Recognition of a Saprospirales acylphosphatase by an antibody Fv

The starting design was an antibody Fv modelled against an acylphosphatase from Saprospirales, or possibly one domain of it.

Target: MRQVKLRITGKVQGVFFRASTLEKAQQLHIKGWVKNEPDGSVSAVGQGPDSSLQNWIDWCREGPSEARVESVEVEEQPISALQQFEIIR

Starting design: VH: QVQLQESGPGLVKPSQTLSLSCTVSGGSISGSGQYESWIRQYPGKGLEWIGYINKKGKTYYNPSLKSRITISQHTSENQFSLKLNSVTVADTAVYYCARIINLHDDETGFEIWGQGTMVTVSS VL: QSVLTQPPSASGSPGQSVTISCTGTSSDFGRLYFVSWYQHHPGKAPKLIISEGNKRPSGVPDRFSGSKSGNTASLTVSGLQAEDEAEYYCSSLALVFNEVFGGGTKLTVL

A model of the two together, with the target as the first chain:
Amino acid sequence: MRQVKLRITGKVQGVFFRASTLEKAQQLHIKGWVKNEPDGSVSAVGQGPDSSLQNWIDWCREGPSEARVESVEVEEQPISALQQFEIIR
Amino acid sequence: QVQLQESGPGLVKPSQTLSLSCTVSGGSISGSGQYESWIRQYPGKGLEWIGYINKKGKTYYNPSLKSRITISQHTSENQFSLKLNSVTVADTAVYYCARIINLHDDETGFEIWGQGTMVTVSS
Amino acid sequence: QSVLTQPPSASGSPGQSVTISCTGTSSDFGRLYFVSWYQHHPGKAPKLIISEGNKRPSGVPDRFSGSKSGNTASLTVSGLQAEDEAEYYCSSLALVFNEVFGGGTKLTVL
Repeated sequence: MRQVKLRITGKVQGVFFRASTLEKAQQLHIKGWVKNEPDGSVSAVGQGPDSSLQNWIDWCREGPSEARVESVEVEEQPISALQQFEIIR
Repeated sequence: QVQLQESGPGLVKPSQTLSLSCTVSGGSISGSGQYESWIRQYPGKGLEWIGYINKKGKTYYNPSLKSRITISQHTSENQFSLKLNSVTVADTAVYYCARIINLHDDETGFEIWGQGTMVTVSS
Repeated sequence: QSVLTQPPSASGSPGQSVTISCTGTSSDFGRLYFVSWYQHHPGKAPKLIISEGNKRPSGVPDRFSGSKSGNTASLTVSGLQAEDEAEYYCSSLALVFNEVFGGGTKLTVL
């Protein structure tokens, strides 16, 4: 069980990135959240088993069809109490 | 500014394919964050989303209609289209083309609508 | 499957406020995301009046306001006017990119 924080940059807002990330996280049973940042980036937290979490991170490097992901910065975090995956504002 | 106008036959026979076009004026159909959409309203009932298409040609369809829908874009004519196969009287509705504009901060909604076109399915 | 439930009707007198609810009632709506509201006068095109649950497009009066919490969104129309008599629809994006409309609420101004 791992937890990571992602900073996702590129053309990643206005392309349904958050909705697609939620869908993928539910398919992979990842808990956490995703948020649009004022600087145009997307931040996310994912918590799950190592293989599922890595698959979710790899998907975030591609994003939905209209996205152009330029980088994904990954920061390991301590495990926290997360109940579900959410879009936050 | 940007206007959408539906065109196509008002009457279609059962089992045939309903074909509609939406012409865009005052802007283009291939803008970033734009999803060209089709929505219908049954007589005396509410709205039903049919599907939309993004600038890269990726389509998203209502699961209840997916097997019968084709949405296409025709960039050179500044048009997009709906084909609905194997229609029945249950497909009688006002058909709207509409555009989602998702420009900033994931603000989404069908902001621009055509006037609608009535399509009757009958013998 | 994905269902947004609205009351079929609502009413109020001129100058009063009315609130219309929109509730997700399937597993696809643990929380409502990307909620929007539409005003529809019969014979005309629908008009977007609230986006993302609480933002008004340019030209929409500030007496229209939205809120949401969990699987429920609300549209409030304050200072009711005769022209507010219309059908009102909520919409939300369900999982798998399915745009879902509520059943609609017929607002009567008494």

All structures and outcomes described here were predicted by computation, and none was measured. Binder residues are marked HC (heavy chain) or LC (light chain) and numbered sequentially along each; unmarked residues are the target's.

The heavy chain lay over two target loops, one bearing Lys11, Gly14 and Phe16, the other Ser65 and Glu66, and HC Asp106 formed a salt bridge with Arg18. The light chain covered the helix carrying Ala19, Leu22 and Glu23, and reached Glu86, Ile87 and Arg89. Each trial edited the template, meaning the best design so far.

Trial 1. Consider HC tyrosine 52, asparagine 54 and lysine 58, each changed to arginine. HC Tyr52 had grazed Phe16, HC Lys58 had grazed Ser65, and HC Asn54 had hydrogen-bonded to Ser65 beside Glu66. Relative to the template, predicted affinity was greatly lowered. The variant could not be placed reliably. Clustered arginines may have crowded CDR-H2, but no single edit could be blamed.

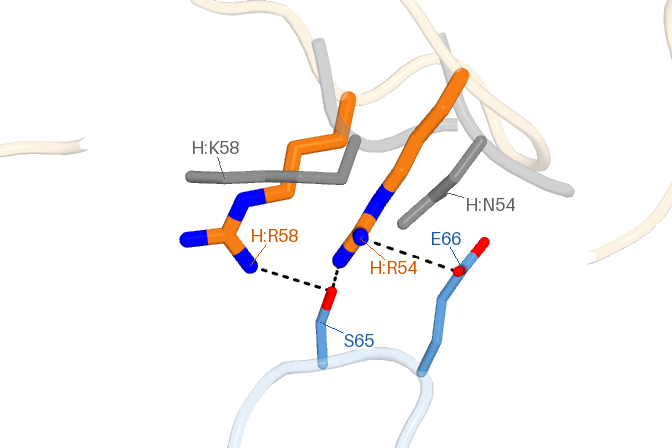
HC asparagine 54 and lysine 58 to arginine near Ser65 and Glu66, with old side chains gray, new ones orange and target residues blue. In every panel, a dashed line is a polar contact in that particular model; the text goes by what most predictions agree on, which may be fewer bonds.

Trial 2. HC Gly33 had lightly touched Gly14 and Glu66. The glycine 33 to glutamate variant was set against the template, and its predicted binding was inferior. Its position on the target was uncertain. An acidic side chain plausibly lacked room here or was repelled by Glu66.

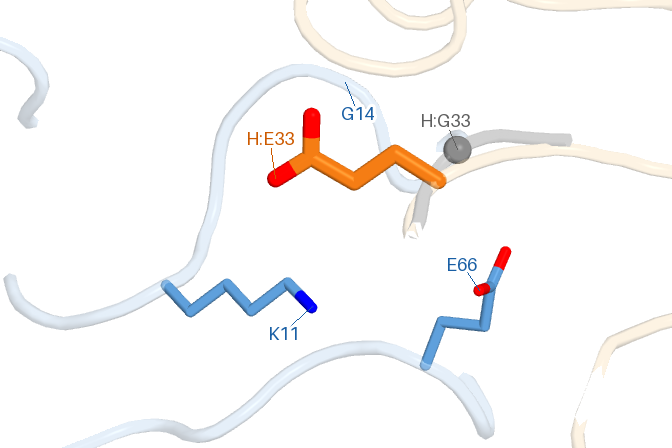
HC glycine 33 to glutamate, with Lys11, Gly14 and Glu66.

Trial 3. The edits were HC leucine 103 to threonine, LC lysine 55 to asparagine and LC leucine 93 to lysine. Only LC Leu93 had met the target, faintly, at Ala19. Once they were introduced, the design became a tighter binder in the model, and was adopted as the template. LC Lys93 brushed Phe16, and HC Asp106 gained a hydrogen bond to the Phe16 backbone, while light-chain salt bridges to Glu86 and Arg89 disappeared. The benefit seemed indirect and could not be assigned to one edit.

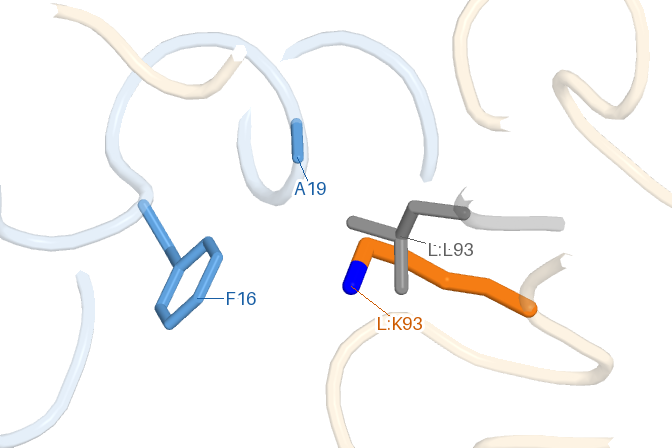
LC leucine 93 to lysine, with Phe16 and Ala19.

Trial 4. The binder was altered by HC lysine 55 to tyrosine, where the lysine had lain close to Lys11. Its predicted grip was thereby tightened, and the edit was carried forward. The ring rested against Glu66, and LC Phe29 reached Leu22. Replacing a repulsion between positive charges with a neutral packing surface probably accounted for the gain.

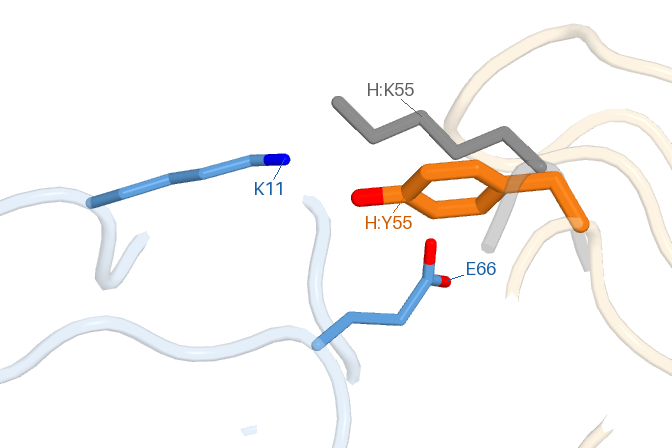
HC lysine 55 to tyrosine, with Lys11 and Glu66.

Trial 5. HC Asp105 had hydrogen-bonded through its backbone to Arg18. Upon the change of aspartate 105 to tryptophan, the complex was predicted to form less readily. The indole lay against Asn36, Glu37 and Pro38, but HC Asn102 and HC His104 lost their hydrogen bonds to the Gly14 backbone. The new surface apparently came at the cost of CDR-H3's close fit.

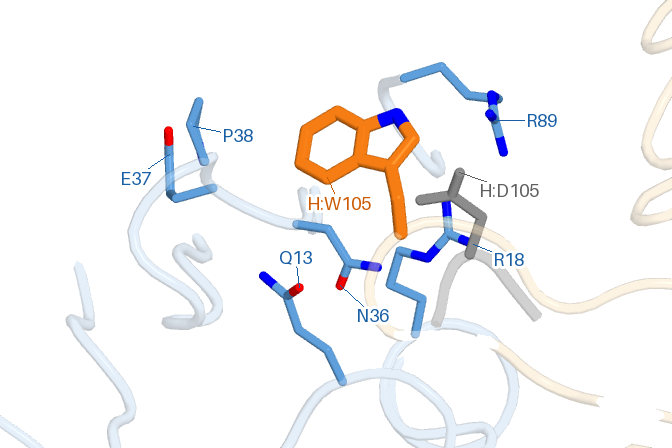
HC aspartate 105 to tryptophan, with Arg18, Asn36, Glu37 and Pro38.

Trial 6. HC Glu107 had formed a salt bridge with Arg89. Judged against the template, glutamate 107 to tyrosine conferred diminished binding in the model. The tyrosine only skimmed Phe16, and HC His104 lost its backbone bonds to Gly14 and Asn36. Both the missing charge pair and the disturbed loop may have contributed.

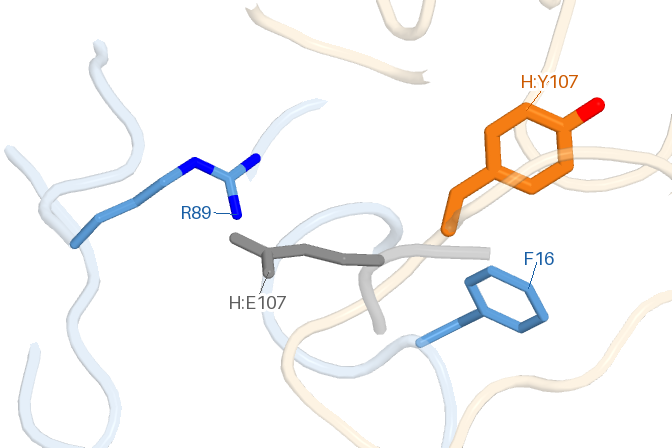
HC glutamate 107 to tyrosine, with Phe16 and Arg89.

Trial 7. Consider LC aspartate 28 to serine, at a position without lasting target contact. Predicted affinity was neither raised nor lowered appreciably, and the template was retained. The serine also stayed clear of the target, suggesting that charge mattered little here.

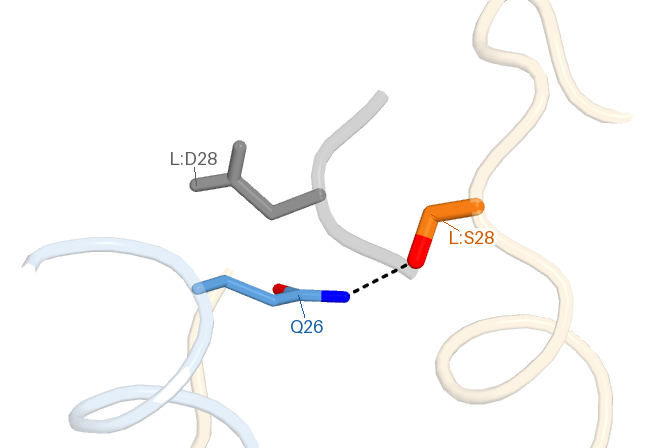
LC aspartate 28 to serine, with Gln26.

Trial 8. The edits were HC histidine 104 to threonine, HC aspartate 106 to tyrosine and LC tyrosine 33 to leucine. The histidine's backbone had bonded to Gly14 and Asn36, the aspartate had bonded to the backbone of Val15 and Phe16, and the tyrosine had covered Leu22. Set against the template, this variant's predicted binding was far inferior. HC Thr104 kept the Asn36 bond but not the Gly14 bond, HC Tyr106 lay against Arg89, and LC Leu33 met Ala19 and Leu22. Lost bonds to the target backbone were a likely cause, though the edits were not separated.

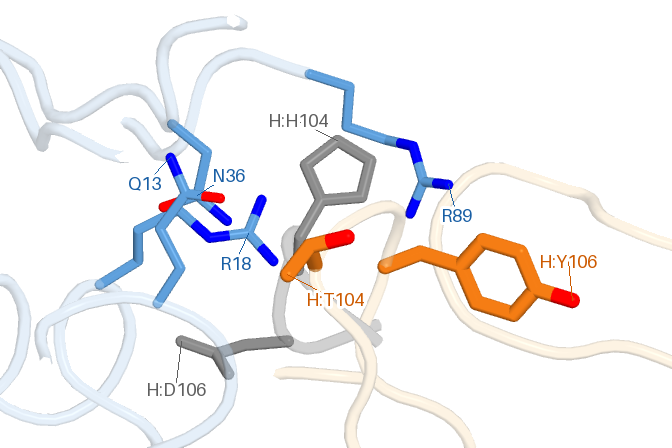
HC aspartate 106 to tyrosine and histidine 104 to threonine, with Gln13, Arg18, Asn36 and Arg89.

Trial 9. The edits were HC tyrosine 55 to tryptophan, lysine 56 to threonine and threonine 108 to valine. The old residues had touched Glu66, the Ser65 backbone and Phe16, respectively. Once these were introduced, the design was predicted to be neither a tighter nor a weaker binder, and the template stood. HC Trp55 and HC Val108 preserved the packing, while HC Thr56 lost contact. A new hydrogen bond from HC Tyr60 to Glu66 may have compensated.

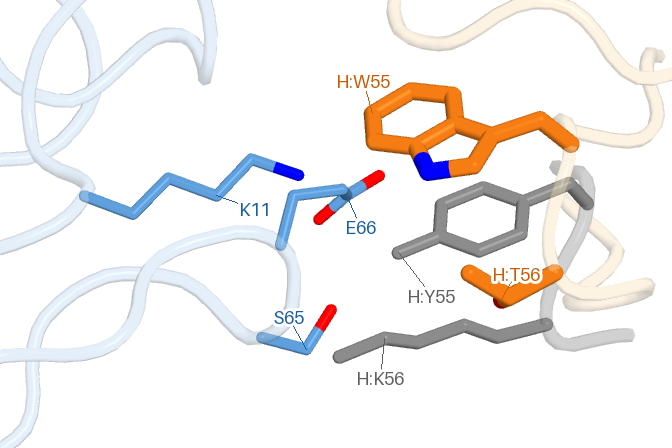
HC tyrosine 55 to tryptophan and lysine 56 to threonine, with Lys11, Ser65 and Glu66.

Trial 10. The binder was altered by LC phenylalanine 97 to isoleucine, where the ring had rested against Phe16. Its modelled grip was thereby much loosened. The isoleucine met Ser20 instead, and neighbouring LC Val96 also left Phe16. A shorter, branched side chain apparently could not replace the contact between aromatic rings.

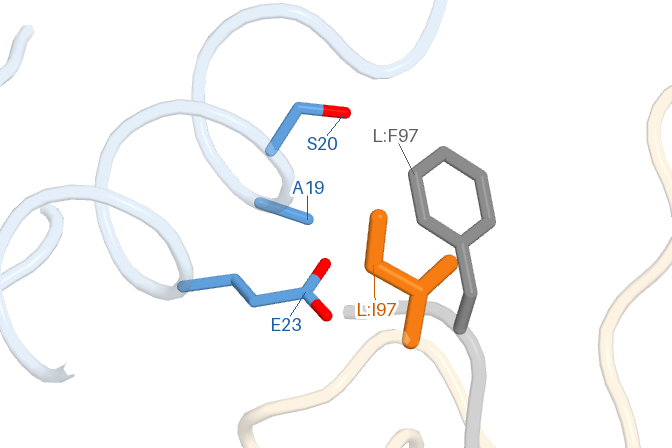
LC phenylalanine 97 to isoleucine, with Ala19, Ser20 and Glu23.

Trial 11. LC Phe34 had lain against Ala19, Leu22 and Ile87. Upon the change of phenylalanine 34 to leucine, the complex was predicted to form more readily, and the variant became the template. The leucine made no persistent contact, and HC Glu107 lost its salt bridge to Arg89, but HC Tyr35, HC Asn54 and HC Lys58 gained contacts with Ser65 or Glu66. Local contacts did not explain the gain; the smaller residue perhaps let the heavy chain settle better.

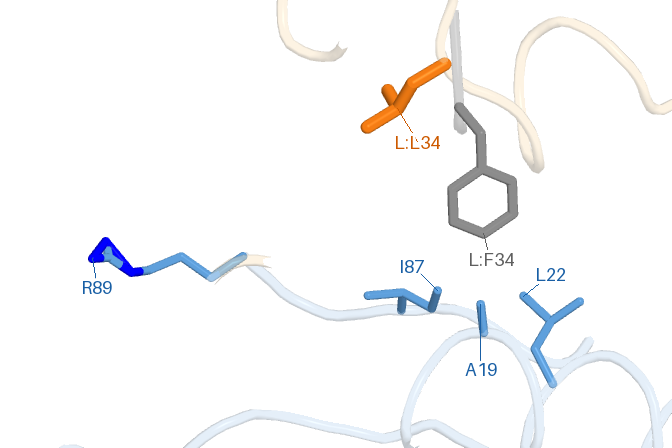
LC phenylalanine 34 to leucine, with Ala19, Leu22, Ile87 and Arg89.

Trial 12. LC Phe97 now touched both Phe16 and Pro64. Judged against the template, phenylalanine 97 to proline conferred greatly diminished predicted binding. No dependable arrangement of the complex emerged. As with isoleucine, losing the aromatic ring was the likely cause, and proline may also have distorted CDR-L3.

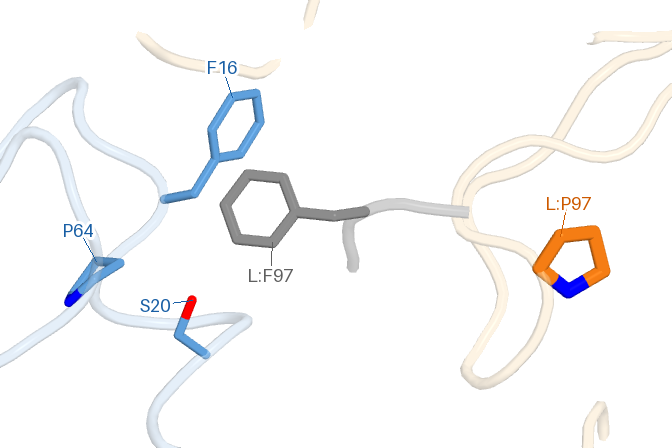
LC phenylalanine 97 to proline, with Phe16, Ser20 and Pro64.

Trial 13. Consider HC serine 32 to aspartate, where the serine had hydrogen-bonded to Lys11. Predicted affinity was essentially unchanged, and the edit was not kept. The aspartate formed a salt bridge with Lys11, while HC Gly33 lost its backbone bond to Glu66. The charge pair may have repaid little more than that loss and the cost of shedding water.

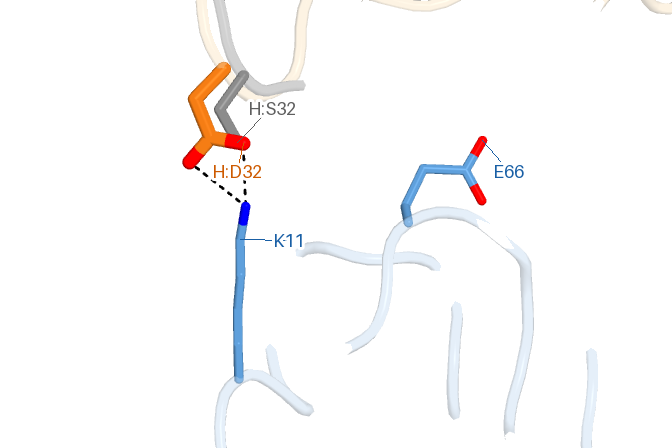
HC serine 32 to aspartate, with Lys11 and Glu66.

Trial 14. HC Asp106 had nestled against Gly14 and Phe16, bonding to the backbone of Val15 and Phe16. The aspartate 106 to asparagine variant was set against the template, and its computed binding was inferior. The asparagine held no stable contact, and the binder shifted. Since the two residues are similar in size, the result pointed to the carboxylate, a strong acceptor for backbone NH groups.

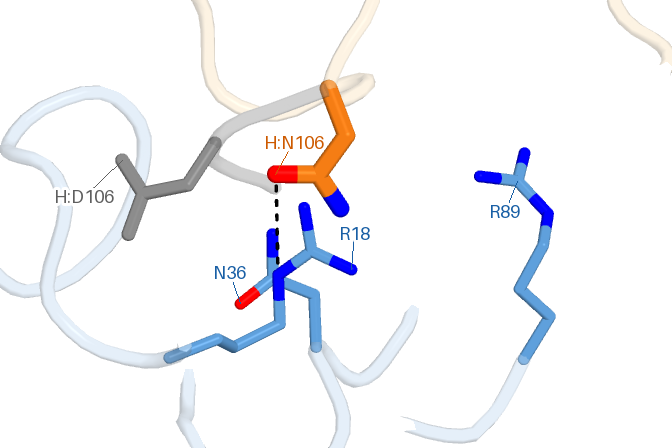
HC aspartate 106 to asparagine, with Arg18, Asn36 and Arg89.

Trial 15. Once the same backbone-binding HC aspartate 106 was changed to glutamine, the design became a much weaker binder in the model. The glutamine disengaged, the binder moved, and HC Tyr55 left Glu66. Extra length probably compounded the loss of charge.

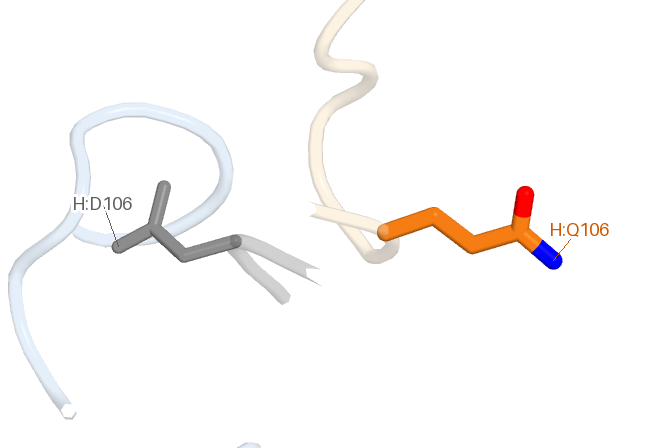
HC aspartate 106 to glutamine, with no target residue near enough to be drawn.

Trial 16. The binder was altered by HC histidine 104 to glutamate, HC aspartate 105 to tryptophan and LC lysine 93 to phenylalanine. The histidine had bonded to Gln13 and Gly14, the aspartate's backbone had bonded to Arg18, and the lysine had grazed Phe16. The predicted grip was loosened. In a shifted complex, HC Glu104 kept only glancing contacts, HC Trp105 again met Glu37 and Pro38, and LC Phe93 touched Phe16 and Ala19. Added packing seemingly failed to repay lost hydrogen bonds, though individual effects remained unresolved.

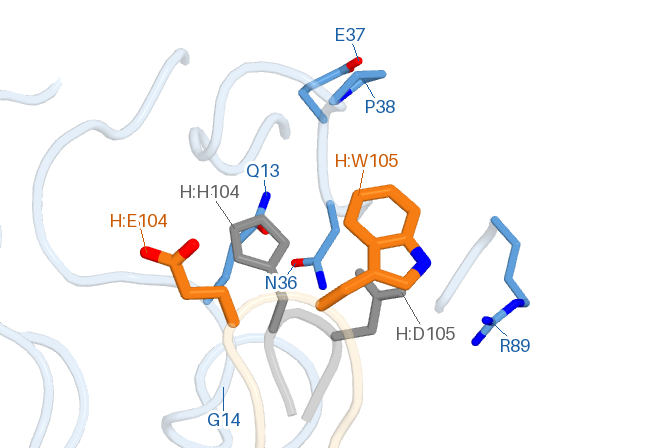
HC aspartate 105 to tryptophan and histidine 104 to glutamate, with Gln13, Gly14, Asn36, Glu37 and Pro38.

Trial 17. Upon the change of HC aspartate 106 to threonine, at the contact with the Val15 and Phe16 backbone, the complex was predicted to form far less readily. The threonine merely brushed Arg18, and the binder shifted again. Like the other neutral replacements, it apparently could not stand in for the carboxylate.

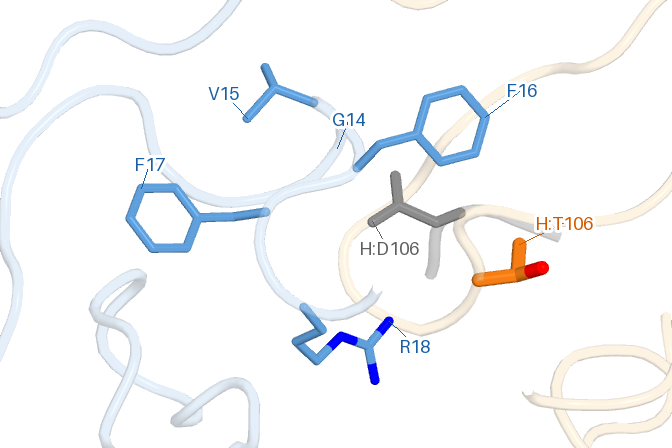
HC aspartate 106 to threonine, with Gly14, Val15, Phe16 and Arg18.

Trial 18. The edits were HC serine 32 to aspartate, HC lysine 58 to arginine and LC arginine 31 to phenylalanine. The serine had bonded to Lys11, the lysine had touched Ser65, and the arginine had bonded to Gln84 and the Phe85 backbone beside Glu86. Judged against the template, they conferred no clear change in predicted binding and were not kept. HC Asp32 paired with Lys11, HC Arg58 skimmed Ser65, and LC Phe31 disengaged. New bonds from HC Tyr60 to Ser65 and Glu66 may have offset the losses.

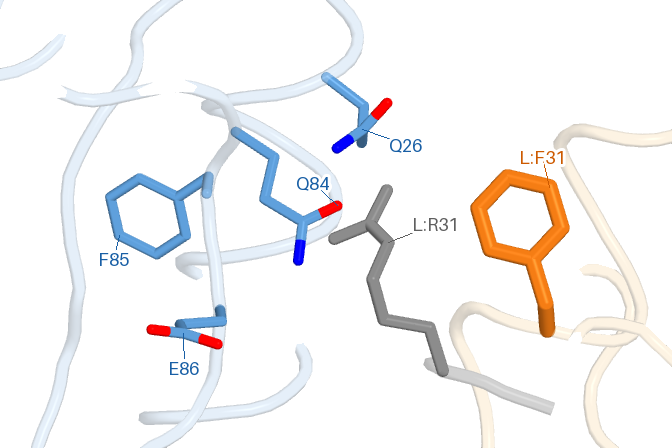
LC arginine 31 to phenylalanine, with Gln26, Gln84, Phe85 and Glu86.

The best design was that of trial 11, carrying HC Thr103, HC Tyr55, LC Leu34, LC Asn55 and LC Lys93. It was predicted to bind far better than the start, with moderate confidence in its interface.

Final design: VH: QVQLQESGPGLVKPSQTLSLSCTVSGGSISGSGQYESWIRQYPGKGLEWIGYINYKGKTYYNPSLKSRITISQHTSENQFSLKLNSVTVADTAVYYCARIINTHDDETGFEIWGQGTMVTVSS VL: QSVLTQPPSASGSPGQSVTISCTGTSSDFGRLYLVSWYQHHPGKAPKLIISEGNNRPSGVPDRFSGSKSGNTASLTVSGLQAEDEAEYYCSSKALVFNEVFGGGTKLTVL

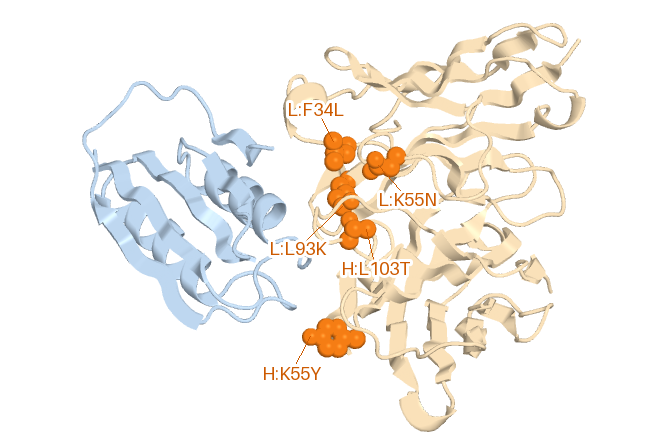
The whole final complex, with the target pale blue, the binder pale orange and side chains differing from the start as orange spheres.

The predictions favored a binder centred on the loop from Gln13 to Phe16. They called for aspartate at HC 106 to engage that loop's backbone, with HC Asn102 and HC His104 bonded to Gly14, and for an aromatic ring at LC 97 against Phe16 and Pro64. Near Lys11 and Glu66 they favored a neutral aromatic residue at HC 55, and at LC 34 they preferred leucine to phenylalanine. They disfavored neutral replacements at HC 106, tryptophan at HC 105, tyrosine at HC 107, glutamate at HC 33 and clustered arginines in CDR-H2. Preserving hydrogen bonds to the target's central loop generally counted for more than adding surface or salt bridges at the rim.